# Side-chain swaps in a nanobody against an Alistipes GP-PDE protein

The target was a GP-PDE domain-containing protein from Alistipes, possibly a single domain of it.

Target sequence: MEYIAFDYTTCKRIVNALPGAMVQYLNGDLAPAAVRQDGIGGIDYRFSAYSGNPGWVKEAHVNGMVTNVWTVDTVQDMMTCIAWGMDFITTNNPETLKELLTRTFVSAN

Starting nanobody: QVQLVESGGGLVQAGGSLRLSCAASGSISDASLMGWYRQAPGKQRELVAAITNTGLTYYADSVKGRFTLSRDNAKNTVYLQMNSLKPEDTAVYYCNVVSYLQYWGQGTQVTVSS

A model of the two together, with the target as the first chain:
């Protein structure tokens, strides 16, 4: 069972009440290491939070966290998220994202 | 903090070729995206091609098969080989690097005459 919340106190309450639940914090105002210190295993931040803090995907991964980003609709931003190593990309254009990911295996060059 | 040096634009006849290059000076992360946008008069700027540090590449449908993007990570340089140029390729081409921050070149004019 996965849980997401904008309210940080709510995230902490869920993790304490349901040990082992995957909880992802949404608000985007805390560095991944701080979020992990409170037992929260994931972040699910808006794109601008990551673009303003480019090292946060790497920081989250070093701390064993799962990363998700929203809402990423342009090819440039999709490619940027892929370059960062984002685990999950939330998009209104899933066909575009799928095409980008499959092109890596069939590049004409 | 990062400067982009673009070269290779100019005037060419339809069917001809040009090679654009863009060298990034300064520190860029190993998780970076480099590429090219273009903007024709009266049109919105559009992504032409992009390449990650690991070699993942994207080409706009309008240039696929004619343009080849390559990247030299040791030199932080990206190259756009443009073959079989058409008048529709006429535009200002902008180098773009996304690293710690996003950086843009000053633009180089490519003009394809019929």
């Amino acid at each position: 069972m996965e849980y997401i919340a904008f309210d940080y106190t709510t995230c902490k309450r869920i993790v304490n009440a349901l040990p082992g639940a995957m909880v992802q914090y949404l608000n985007g105002d805390l560095a991944p290491a701080a979020v992990r210190q409170d037992g929260i295993g994931g972040i699910d931040y808006r794109f601008s939070a990551y673009s303003g803090n480019p090292g946060w995907v790497k920081e989250a991964h070093v701390n064993g966290m799962v990363t998700n980003v929203w809402t990423v609709d342009t090819v440039q931003d999709m490619m940027t998220c892929i370059a960062w190593g984002m685990d999950f990309i939330t998009t209104n254009n899933p066909e575009t994202l799928k095409e980008l990911l499959t092109r890596t295996f069939v590049s004409a060059n | 903090q990062v400067q982009l040096v673009e070269s290779g634009g100019g005037l060419v006849q339809a069917g001809g070729s040009l090679r654009l290059s863009c060298a990034a000076s300064g520190s860029i992360s190993d998780a970076s995206l480099m590429g090219w946008y273009r903007q024709a008069p009266g049109k919105q700027r559009e992504l032409v091609a992009a390449i990650t540090n690991t070699g993942l590449t994207y080409y706009a449908d309008s240039v696929k098969g004619r343009f080849t993007l390559s990247r030299d990570n040791a030199k932080n340089t990206v190259y756009l080989q443009m073959n079989s140029l058409k008048p529709e390729d006429t535009a200002v081409y902008y180098c773009n690097v996304v690293s710690y921050l996003q950086y843009w070149g000053q633009g180089t004019q490519v003009t394809v005459s019929s």

The site examined was mostly helical, spanning target Y50–G55, V75–W84 and L100–T104. Numbering is sequential along each chain, not by an antibody scheme. Nothing was assayed: all structures and binding effects were computed. Each variant was compared with its parent, the best design so far.

## 1. L33→H and Y58→M

Binder L33 (CDR1) and Y58 (CDR2) had no assignable contacts, since the starting design lacked a reliable pose. In this variant, the predicted interaction was weakened. Its placement was also uncertain, leaving no structural explanation.

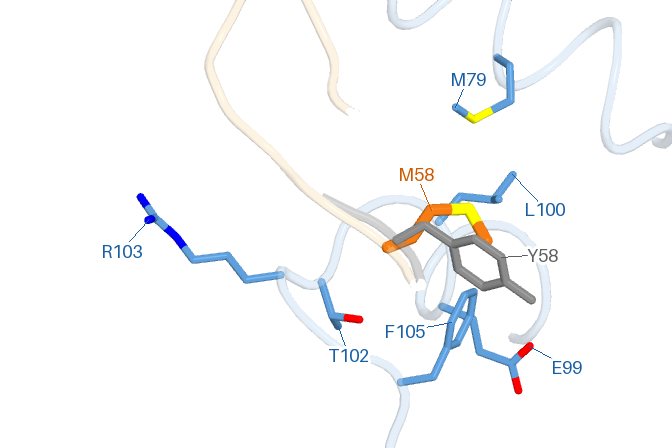
Y58→M near target M79, L100 and R103, with the old side chain overlaid in gray, the new one in orange and target residues in blue. Throughout, dashed lines are the polar contacts of just the one model drawn; only those that persist from model to model count as bonds in the text.

## 2. L56→D and Y58→T

Neither CDR2 residue had known partners. With both swaps, the target was predicted to be held more weakly. No dependable pose emerged, and neither swap could be blamed individually.

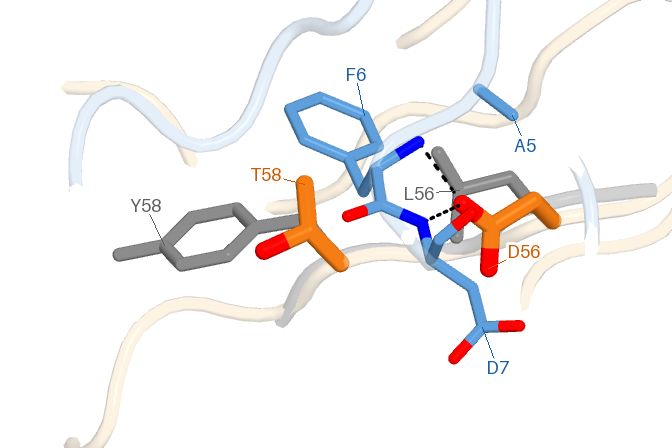
L56→D and Y58→T, overlaid near target A5, F6 and D7.

## 3. Y58→R

The same tyrosine, its contacts still undefined, alone became a positively charged arginine. This was predicted to make a poorer binder. The pose stayed unresolved, and the starting design remained the parent.

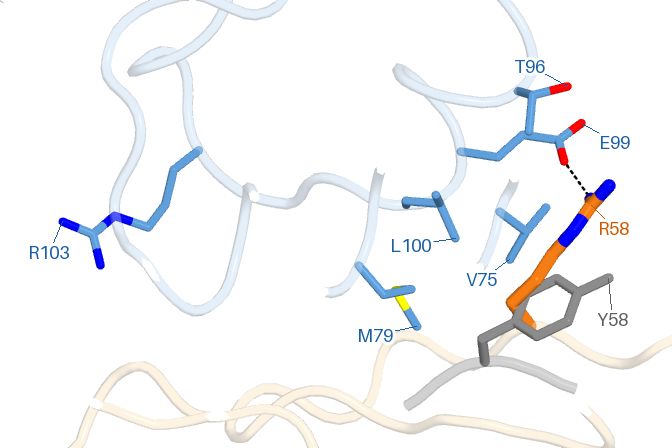
Y58→R with target V75, M79, L100 and R103.

## 4. V98→T

Binder V98, in CDR3, likewise had no established partner. For predicted binding, the swap was highly beneficial, and the variant became the parent. A credible pose appeared, with T98 grazing target Q76 and T80. Trading a methyl for a hydroxyl may have suited these polar neighbours, though such light contact hardly explained so large a gain.

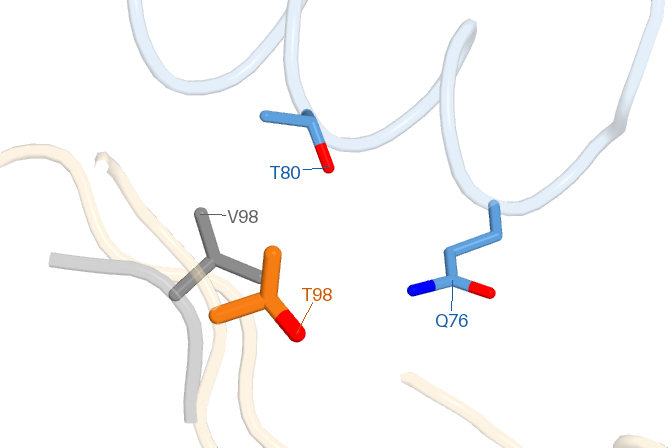
V98→T with target Q76 and T80.

## 5. L56→E and S99→R

Binder L56 packed against target M79, I82 and T104, while S99 (CDR3) brushed T80 and W84. With these swaps, the modelled hold loosened sharply. The pose became unreliable. A charge on a largely nonpolar patch was a plausible cause, but arginine's bulk could also have contributed.

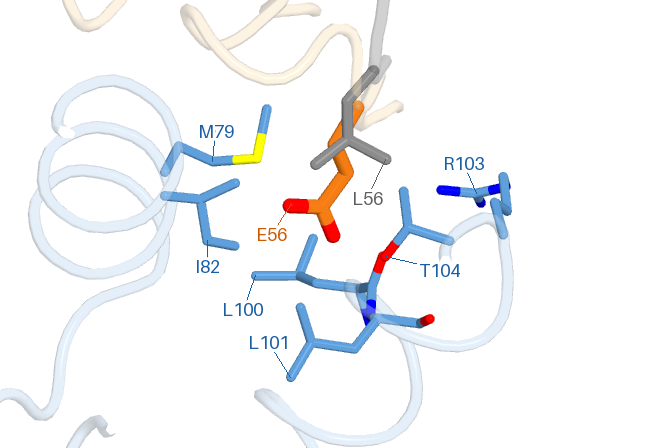
L56→E, overlaid near target M79, I82, L100 and T104.

## 6. A50→S and T52→N

In CDR2, A50 lightly touched target M79, and T52 rested on A83. The binder bearing both swaps was predicted to stick far worse than the parent. It had no convincing placement, perhaps because both added polarity against hydrophobic side chains.

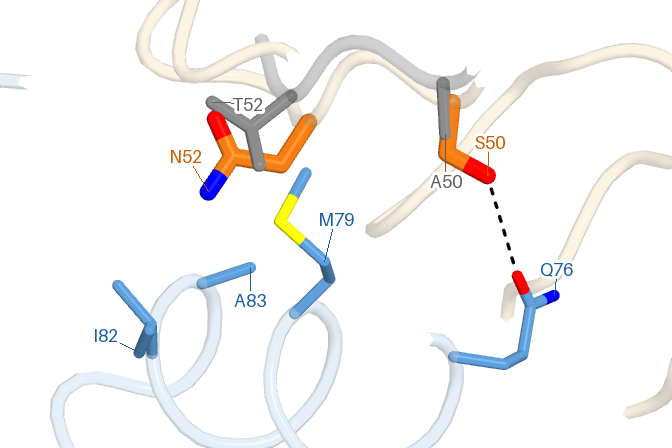
A50→S and T52→N with target M79, I82 and A83.

## 7. S32→N

Binder S32, in CDR1, made only glancing contact with target A83. In the S32→N variant, the computed interaction was strengthened, and the swap was kept. N32 remained peripheral, but binder L33 gained packing on target Q76, and binder T52 on M79. The benefit was probably indirect, through how the loops settled.

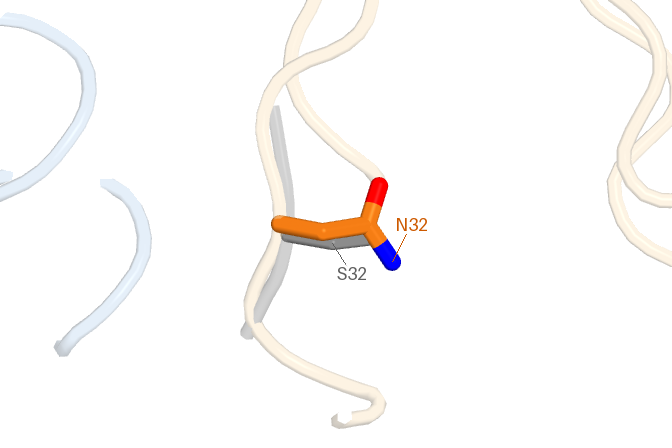
S32→N, with no target residue close enough to draw.

## 8. N32→K and T57→S

Binder N32 skimmed target A83, and T57 (CDR2) skimmed M79 and L100. With the pair adopted, the target was predicted to be held much more weakly. The pose was no longer trustworthy, which the loss of such faint contacts did not explain.

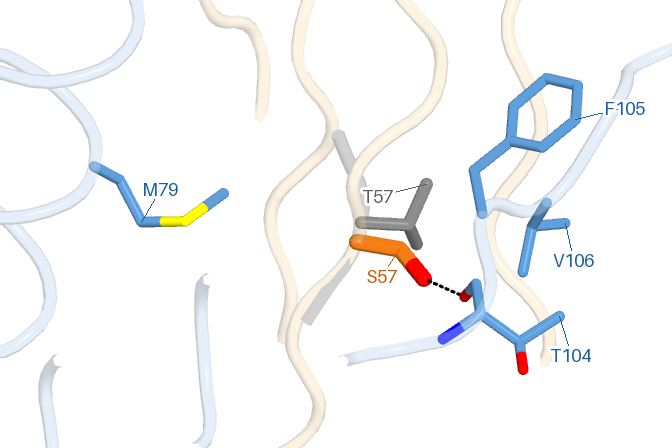
T57→S with target M79, T104, F105 and V106.

## 9. N96→Y and Y100→V

In CDR3, N96 just reached target Q76, while Y100 lay against S51, P54 and W84. Together the swaps were predicted to leave a far poorer binder. No reliable pose survived. Losing the aromatic ring may have mattered, as may crowding by the new tyrosine.

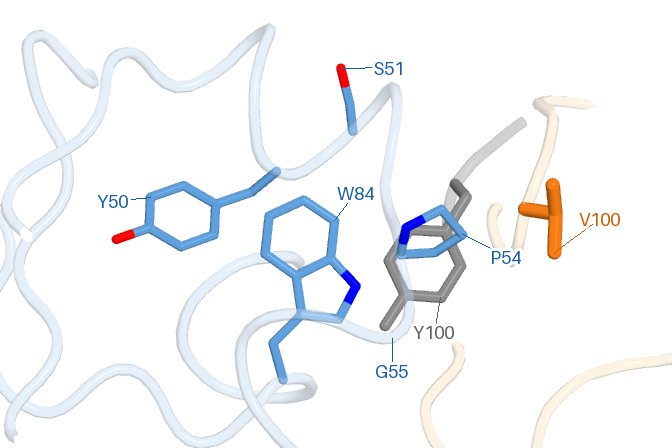
Y100→V with target S51, P54 and W84.

## 10. L33→V and Q102→D

Binder L33 packed on target Q76 and M79, and Q102 (CDR3) hydrogen-bonded to Q76. For modelled binding the pair was beneficial, and both were carried forward.

V33 retained M79, D102 made no steady contact, and binder A31 gained packing on target A83. Binder T98 lost a hydrogen bond it had made to Q76 in the parent. Better nonpolar seating may have outweighed the lost bonds, though neither swap could be credited alone.

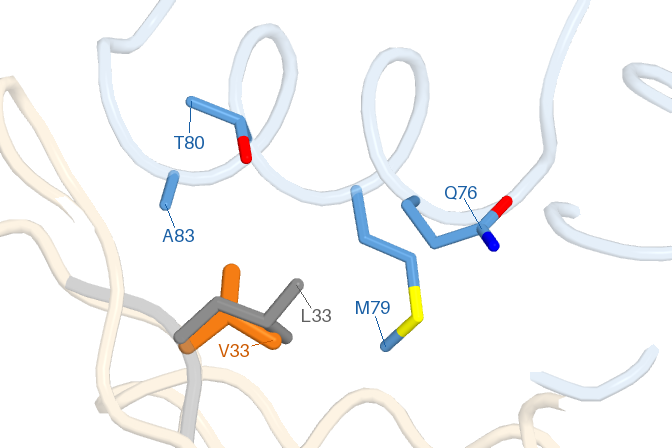
L33→V with target Q76, M79, T80 and A83.

## 11. T52→V

Binder T52 sat against target M79 and A83. With valine there, the predicted hold stayed about the same, so the parent was retained. The similarly shaped V52 kept both contacts, suggesting that the hydroxyl was dispensable.

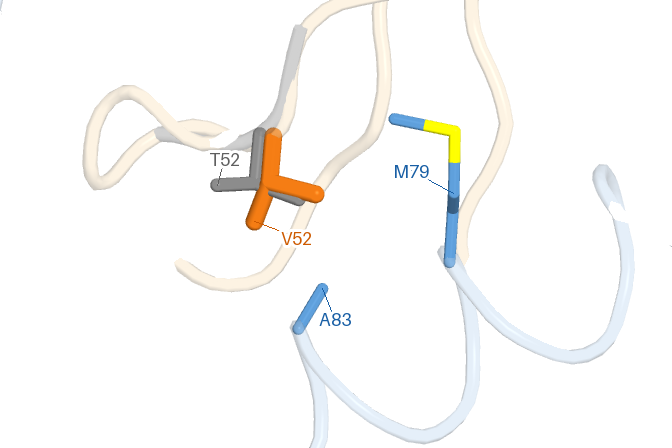
T52→V with target M79 and A83.

## 12. T52→S and L56→I

Binder T52 covered target M79 and A83, and L56 spanned M79, I82, L100 and T104. The binder bearing both swaps stuck far worse in the prediction. S52 only grazed M79, while I56 kept just L100 and T104. Removing a methyl and moving a branch point apparently stripped packing from the M79–A83 surface, although their shares could not be separated.

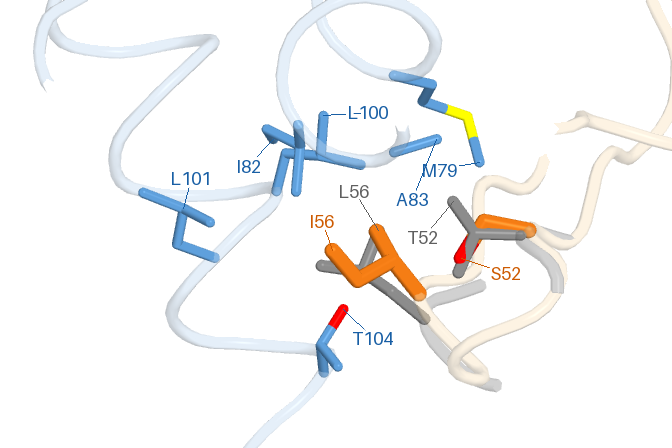
T52→S and L56→I with target M79, I82, A83 and L100.

## 13. Y100→S

The ring of binder Y100 met target S51, P54 and W84. In this variant, the predicted interaction was weakened. S100 still reached S51 and P54 but not W84. Binder A31 also lost its packing on A83, and binder S99 its hydrogen bond to W84. The ring probably both covered the tryptophan and steadied nearby contacts.

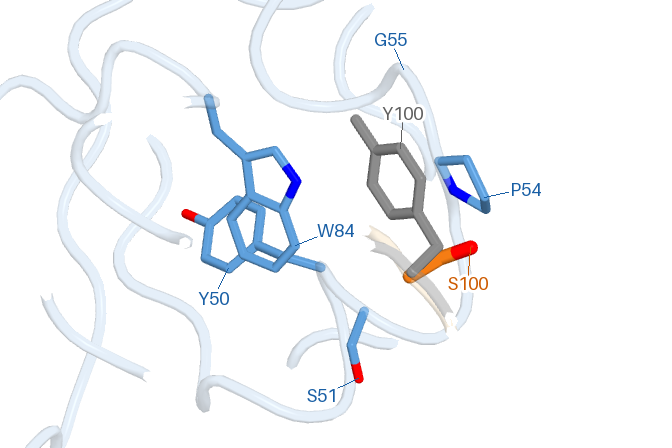
Y100→S with target S51, P54 and W84.

## 14. I51→F

Binder I51, in CDR2, had only marginal contact with target M79. With phenylalanine, the target was expected to be held far more weakly. The pose became uncertain. This position usually faces a nanobody's core, so the larger ring may have distorted CDR2.

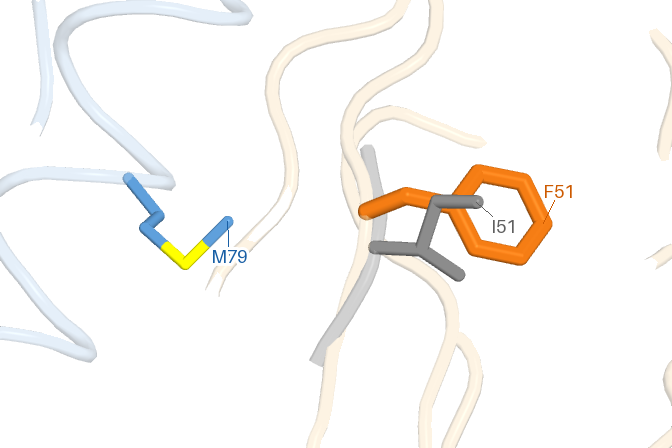
I51→F with target M79.

## 15. Y58→W

Binder Y58 now lay across target V75, M79 and L100. Tryptophan was predicted to leave the binder essentially unchanged, and was not adopted. W58 kept those partners, but binder L56 lost its packing on M79 and T104. Binder K64 also no longer sat near the like-charged target R103, so losses and relief may have cancelled.

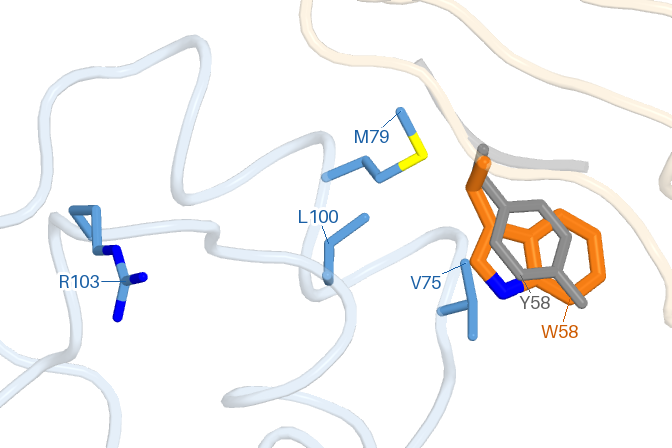
Y58→W with target V75, M79, L100 and R103.

## 16. V33→I

Binder V33 packed on target M79. For predicted binding, the extra carbon was strongly detrimental. Yet I33 added contact with T80 and A83, and binder Y100 gained a hydrogen bond to W84. The contacts did not explain the result; a longer side chain that still branched beside the backbone may have fitted with strain.

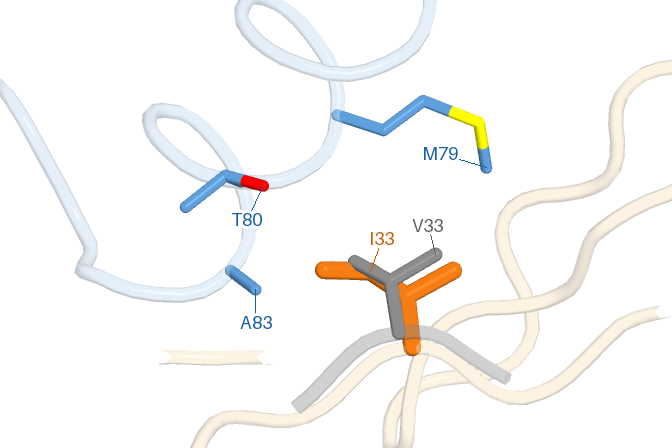
V33→I with target M79, T80 and A83.

## 17. T52→I

Binder T52 again started against target M79 and A83. With isoleucine, the modelled hold was about equal, and the parent stood. I52 also reached I82, while binder V33 gained packing on T80 and binder T98 on Q76. There was evidently room for more bulk, but no clear reward.

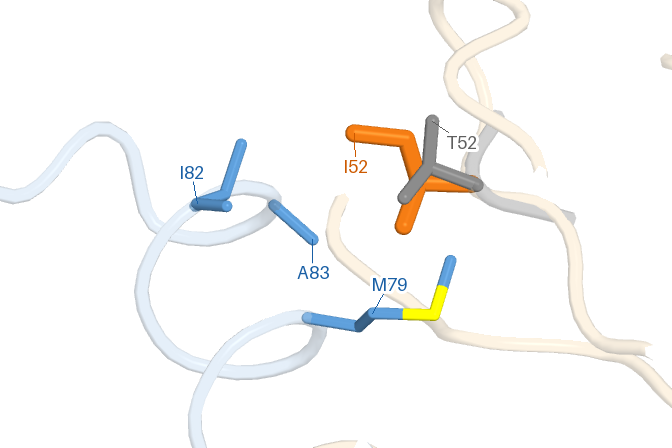
T52→I with target M79, I82 and A83.

## The best design and what the target wants

The best design was variant 10, carrying S32→N, L33→V, V98→T and Q102→D. It was predicted to bind far better than the start, with moderate confidence in its interface.

Final sequence: QVQLVESGGGLVQAGGSLRLSCAASGSISDANVMGWYRQAPGKQRELVAAITNTGLTYYADSVKGRFTLSRDNAKNTVYLQMNSLKPEDTAVYYCNVTSYLDYWGQGTQVTVSS

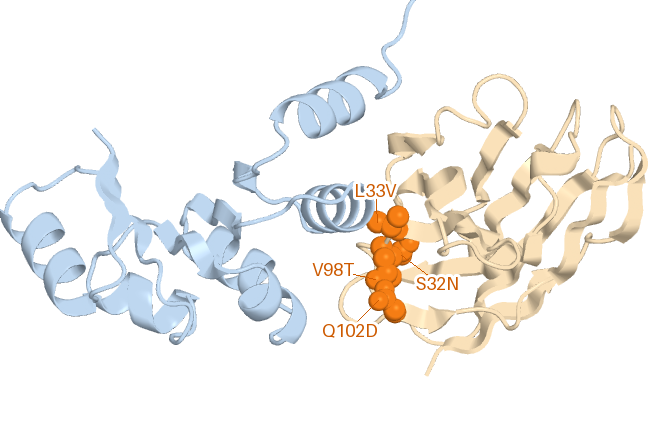
The final complex, with the target pale blue, the binder pale orange and side chains differing from the start as orange spheres.

The predictions favored close nonpolar packing around target M79, supplied by binder V33, A50, T52, L56 and Y58, with framework L47 covering neighbouring V75. Position 52 suited a side chain branched beside the backbone: threonine, valine or isoleucine. Leucine was the best tried at 56, though its alternatives came only in pairs, and 58 accepted either tyrosine or tryptophan.

Around target W84, the models favored tyrosine at binder 100, supported by A31 packing and the S99 hydrogen bond. They also preferred threonine at 98, asparagine at 32, and V33 together with D102, although the last pairing cost hydrogen bonds to target Q76.

The predictions argued against isoleucine at 33, phenylalanine at 51 and a small residue at 100. Less certainly, they disfavored added charge or polarity facing the M79 patch. Extra contacts alone were no guide to better predicted binding.